Q: A lone proline sits among the strand residues of this site on a CheW-like domain-containing protein from unclassified Zetaproteobacteria. A 68-residue minibinder is set against it.

The target sequence: MPGRRCKETGYMTSSCVEKSCVDMLMFHIGDMRFSVDISLVCKVLPLVALQQLPDAPDYLAGVMNVHGENVPVVDLVYRLNLPCRQAYKVSACIILCEIDGARAGFIADDVDQIESIDLDAVQLQTLFHSQKPPLLGMVESTSGMAAWLALDAVLGIDFSLPDDYLANDYHAIFHAFSNPAL

The starting binder: GERNIFLEPIELPNYKPKVFMKYRYDEETGDLEVKILSANGKIVLTEEEYKELIEQAKKNVEELLKNQ

This is the structural model for those sequences.
């Protein structure tokens, strides 16, 4: 039986027209706008004090405990080599995500909105030289252009790639902290 | 004063897409601002549904502060 992707809700007009749309959470760091597939987002938390790890990579902001689980928190400024230099304010937040049972967070200055994005309108970027680029493309939001995160690549998880590709800069660290030892 | 940002998933009757409640809480004043975020920006709540969401937001803030 064929699935219906735009099936009815109490708040939406029924539609049988299949679209290649993704609901995205829009957020920003400084002047830079980003988006992430909201189906991967569990919740957004206030920026809390993080446990620092000696000799951790620059892009690991720290570790937080979420209901007994140690969750790594990635600093996208360092992970993506962004030009933003200012320390995060206490009003910043952590976007908690989950991909196939692995949890991690990343820091944002604020969460802006959720938008449905037509994938046919995404501007793909093919200039990245990595085997798994951290961005899927640029999307036009109501607030301007936003970089669509390849969340699994940012967090070091890619189930579609060979094991040697999965051993990139942050994969082993993310995996180790997603399965806490204690 | 400075405010905390909380974004919690919520379930609405008859609406399947993921919906989040964004709120800011000012610990100094006790002020709570609440917004509903969804891909459909035209979600309309009854007065009773809105009251229930506000009460849930207050509970979530209390729980979060207790678990810090």
């Amino acid at each position: 039986m064929p699935g219906r992707r735009c099936k009815e809700t109490g708040y939406m007009t029924s539609s049988c027209v299949e679209k290649s749309c993704v609901d995205m959470l829009m957020f920003h760091i400084g002047d830079m706008r980003f988006s992430v597939d909201i189906s991967l987002v569990c919740k957004v938390l206030p920026l809390v004090a993080l446990q620092q790890l000696p000799d951790a990579p620059d892009y690991l902001a720290g570790v937080m405990n979420v209901h007994g689980e140690n969750v790594p928190v990635v600093d996208l400024v360092y992970r993506l080599n962004l030009p933003c230099r200012q320390a995060y304010k206490v009003s910043a937040c952590i976007i908690l995500c989950e991909i196939d049972g692995a949890r991690a967070g990343f820091i944002a200055d604020d969460v802006d909105q959720i938008e449905s994005i037509d994938l046919d309108a995404v501007q793909l970027q093919t200039l990245f030289h990595s085997q798994k680029p951290p961005l899927l493309g640029m999307v036009e939001s109501t607030s301007g252009m936003a970089a669509w995160l390849a969340l699994d690549a940012v967090l070091g998880i890619d189930f579609s790639l060979p094991d040697d590709y999965l051993a990139n800069d942050y994969h082993a660290i993310f995996h180790a902290f997603s399965n806490p030892a204690l | 004063g400075e405010r905390n940002i909380f974004l919690e998933p919520i379930e609405l009757p008859n609406y399947k897409p993921k919906v989040f409640m964004k709120y800011r809480y000012d610990e100094e004043t006790g002020d709570l601002e609440v917004k509903i975020l969804s891909a459909n920006g035209k979600i309309v709540l009854t007065e009773e549904e809105y009251k229930e969401l506000i009460e849930q937001a207050k509970k979530n803030v209390e729980e979060l502060l207790k678990n810090q």

How do they meet?

A: The binder's first strand runs past that proline, target Pro46, and forms a backbone hydrogen bond with target Val44. Its second strand faces target Ile38, Asp110 and Ile114. All structures and rankings here come from computed predictions of the interface, not from measurements.

Q: What does Phe6Met/Tyr15Trp do? Binder Phe6 rests on target Pro46, and binder Tyr15, in a loop, on target Tyr11.

A: The variant ranks worse, with no reliable pose. One mutation removes a ring and the other enlarges one, but their effects cannot be separated. The start remains the working design.

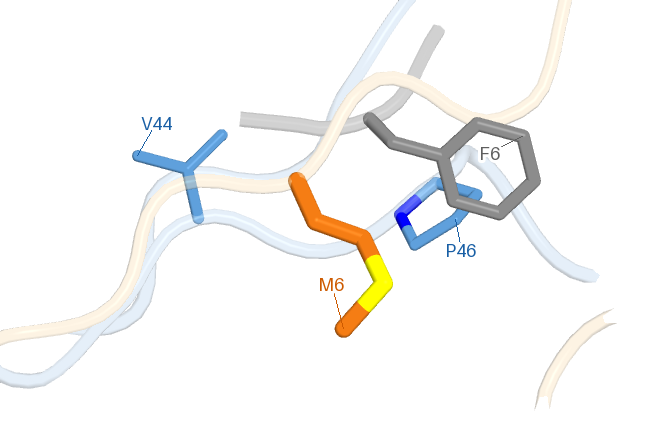
Phe6Met near target Val44 and Pro46, with the old side chain gray, the new one orange and target residues blue. Throughout, dashed lines are the polar contacts of just the one model drawn; the text follows the consensus of the predictions, so the two can differ.

Q: Binder Lys22, on the second strand, makes a salt bridge with target Asp110 and a hydrogen bond to the backbone of target Val111. What about Lys22Phe?

A: It ranks far worse and cannot be placed with confidence. A rigid, nonpolar ring probably fits poorly beside a carboxylate and polar backbone.

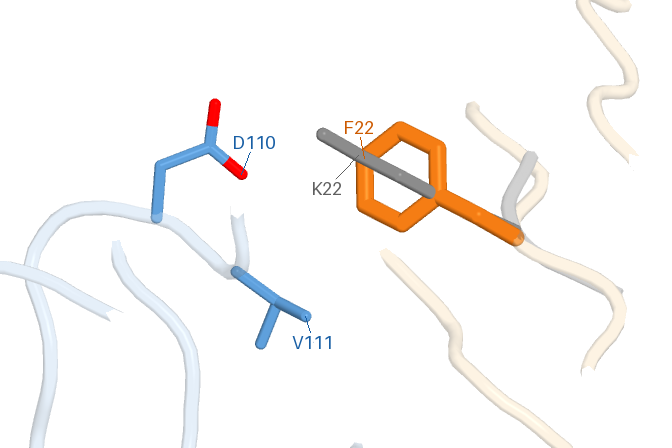
Lys22Phe laid onto the earlier design's pose, with target Asp110 and Val111.

Q: And Ala39Phe, where a binder loop lies against target Asp23 and Ser116?

A: Far worse, with no dependable pose. Alanine may let the loop come close to these polar residues, leaving no room for a ring.

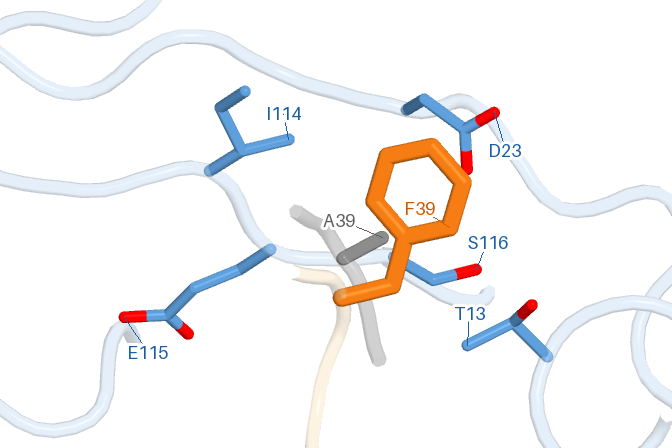
Ala39Phe with target Thr13, Asp23, Ile114, Glu115 and Ser116.

Q: Asn4Ile/Leu7Met alters the binder's first strand. Asn4 touches target Pro46, while Leu7 touches target Leu25, Val44 and Val111 and makes the backbone bond to Val44. How does it fare?

A: This variant ranks better and becomes the working design. Ile4 still meets Pro46. Met7 keeps Leu25, Val44 and the backbone bond but lets go of Val111, which binder Lys22 now leans against. Isoleucine may suit the nonpolar proline ring better than an amide does, though neither mutation can be credited alone.

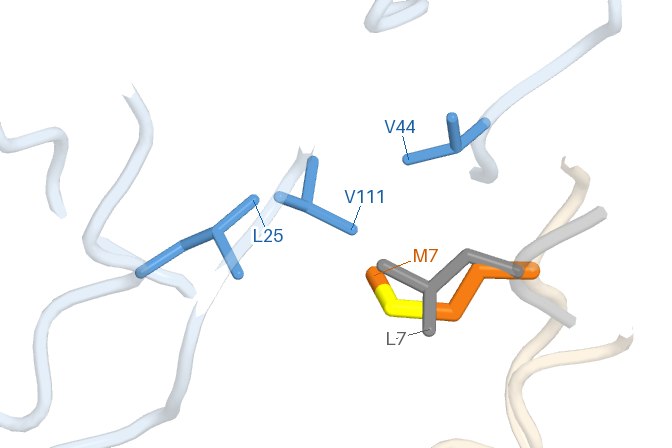
Leu7Met with target Leu25, Val44 and Val111.

Q: On the same strand, binder Ile5 lies against target Asp110. What follows from Ile5Val?

A: A better ranking, so the mutation is carried forward. Val5 only grazes target Leu45, Pro46, Ser91, Cys93 and Asp110. Less nonpolar bulk beside the aspartate might help, but the contacts offer no clear explanation.

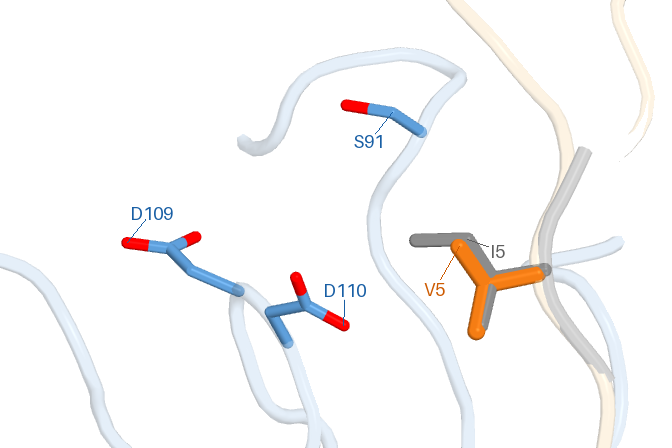
Ile5Val with target Ser91, Asp109 and Asp110.

Q: What of Lys22Trp, given the lysine's links to target Asp110 and Val111?

A: The variant ranks far worse. Trp22 just brushes Val111, and both the salt bridge and the hydrogen bond are gone. The broad ring seems unable to settle where the slender lysine does.

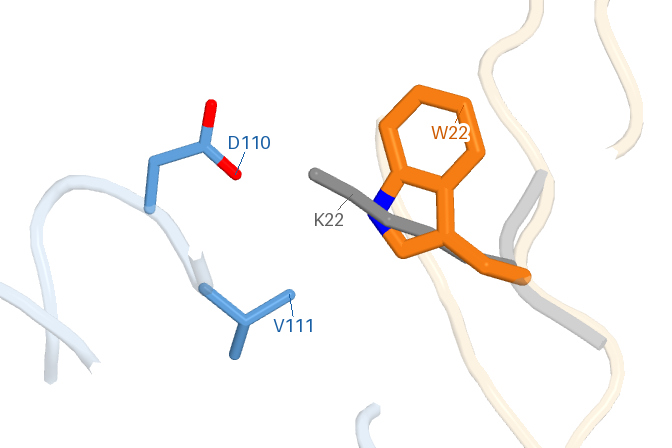
Lys22Trp with target Asp110 and Val111.

Q: Binder Leu37, on the third strand, sits against target Ile114. How does Leu37Pro rank?

A: Far worse, and the pose is uncertain. Proline has less nonpolar reach and no backbone NH, so it may both lose the contact and disturb the binder's sheet.

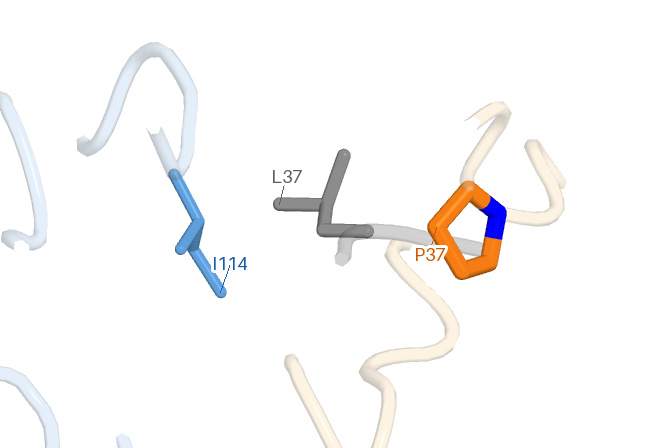
Leu37Pro laid onto the earlier design's pose, with target Ile114.

Q: And Lys22Pro, in place of the lysine that reaches target Asp110 and Val111?

A: That also ranks far worse, without a trustworthy pose. Proline offers no hydrogen-bond donor and probably distorts the second strand.

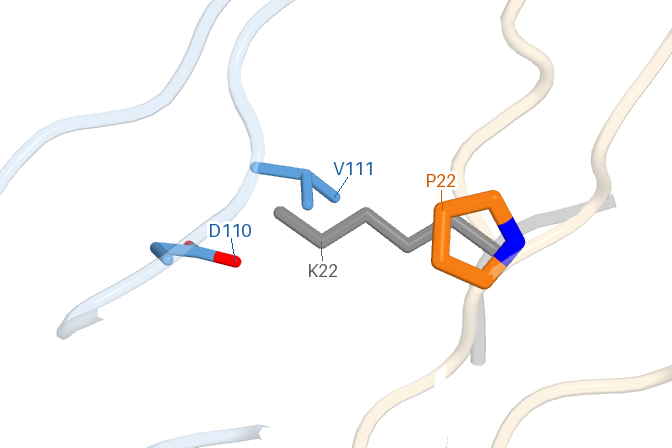
Lys22Pro with target Asp110 and Val111.

Q: In the binder's helix, Leu64 touches target Pro46. What happens with Leu64Phe?

A: It ranks far better and is the new working design. Phe64 spreads across target Leu45, Pro46 and Val48, while binder Phe6 gives up a contact with Leu45. The larger, flat side chain likely covers this hydrophobic patch more fully than leucine can.

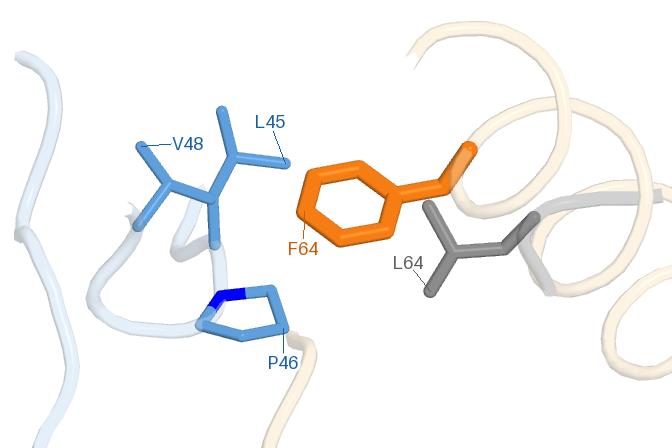
Leu64Phe with target Leu45, Pro46 and Val48.

Q: Lys22Arg puts a different positive group in place of the one bonded to target Asp110 and Val111. What is the result?

A: The ranking is about level, and lysine stays. Arg22 lacks the salt bridge, but lies against Val111 and hydrogen-bonds to the backbones of target Val111 and Asp112. Binder Glu2 also gains contact with target Lys89 and a bond to the backbone of target Val90. These gains may offset the loss.

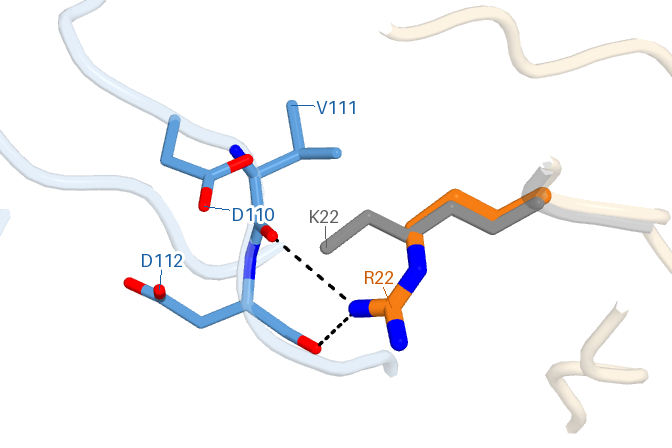
Lys22Arg with target Asp110, Val111 and Asp112.

Q: What about Lys22Gln, a neutral amide facing target Asp110 and Val111?

A: It too ranks about the same and is not adopted. Gln22 only skims target Val111 and Asp112, and the pose shifts. Binder Arg24 now bonds to the Val111 backbone, binder Val5 meets target Cys93, and binder Ala39 reaches target Glu115. The lysine's salt bridge therefore looks dispensable, provided the replacement is flexible and polar.

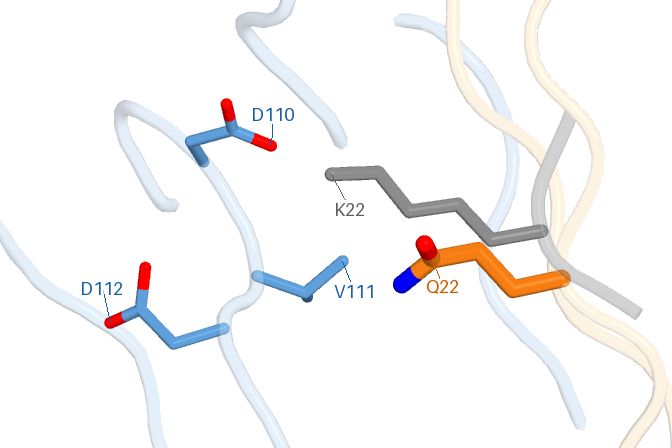
Lys22Gln with target Asp110, Val111 and Asp112.

Q: Binder Arg3, on the first strand, is in faint contact with target Val90 and Ser91. Does Arg3Gln matter?

A: The ranking hardly moves, so arginine remains. Gln3 makes the same glancing contacts, suggesting that this position contributes little.

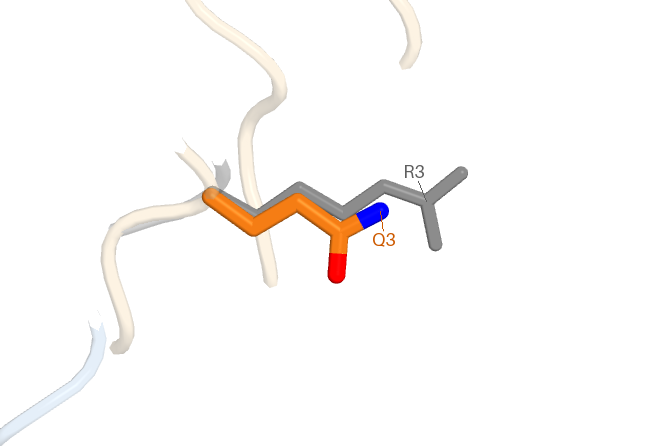
Arg3Gln, with no target residue close enough to be drawn.

Q: And Glu2Asp, where the binder's opening loop touches target Val90?

A: Essentially a tie, leaving the working design unchanged. Asp2 keeps both the charge and the contact, so the shorter reach apparently matters little.

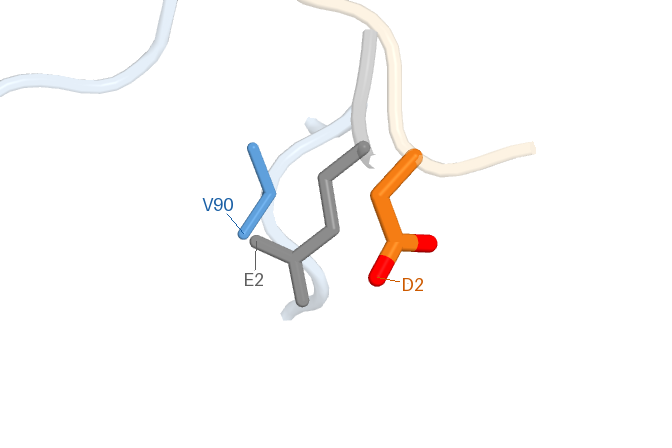
Glu2Asp with target Val90.

Q: Phe20Leu/Arg24Lys changes the binder's second strand. Phe20 lies on target Ile38 and Ile114, and Arg24 forms a salt bridge with target Asp110. How does it come out?

A: The pair ranks far worse and yields no convincing pose. Leucine may underfill the hydrophobic surface, or lysine may engage the aspartate less well than arginine does. Either or both could be responsible.

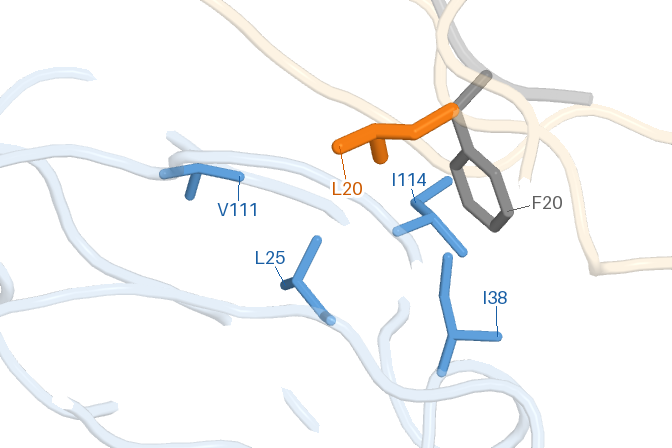
Phe20Leu with target Leu25, Ile38, Val111 and Ile114.

Q: What does Phe6Ile do to the binder residue resting on target Pro46?

A: It ranks far worse, although Ile6 still touches Pro46, so the contacts alone don't explain it. Aromatic rings often stack well against proline, and such a preference would also fit the earlier variant containing Phe6Met.

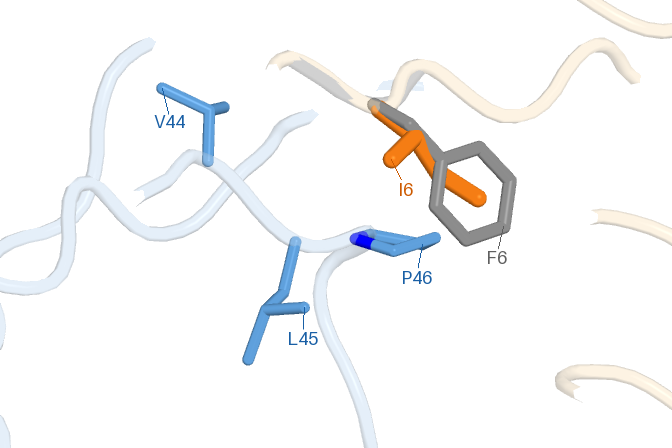
Phe6Ile with target Val44, Leu45 and Pro46.

Q: Which design is best overall?

A: The one carrying Asn4Ile/Ile5Val/Leu7Met/Leu64Phe. It ranks far better than the start, and its predicted interface is confident.

Its sequence: GERIVFMEPIELPNYKPKVFMKYRYDEETGDLEVKILSANGKIVLTEEEYKELIEQAKKNVEEFLKNQ

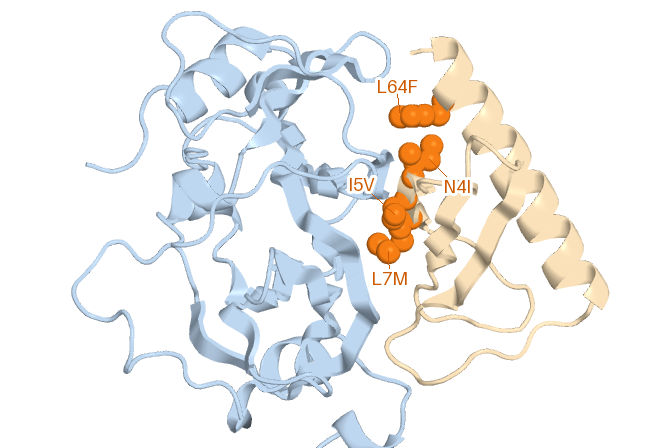
The whole final complex, with the target pale blue, the binder pale orange and side chains that differ from the start as orange spheres.

Q: What does this target want from a binder?

A: The predictions favor nonpolar cover for target Leu45, Pro46 and Val48, with aromatic rings at binder positions 6 and 64. Ile4 and Met7 are favored as a pair, with position 7 keeping its backbone bond to target Val44, and valine is preferred to isoleucine at 5.

Binder Phe20 and Leu37 supply hydrophobic contact around target Ile114, and binder Arg24 pairs with target Asp110, though Phe20 and Arg24 are only tested together. Binder position 22 suits a flexible polar side chain such as lysine, arginine or glutamine, while 2 and 3 tolerate the polar swaps tried. The predictions argue against aromatics at 22, a bulky replacement for Ala39, and proline at strand positions 22 and 37.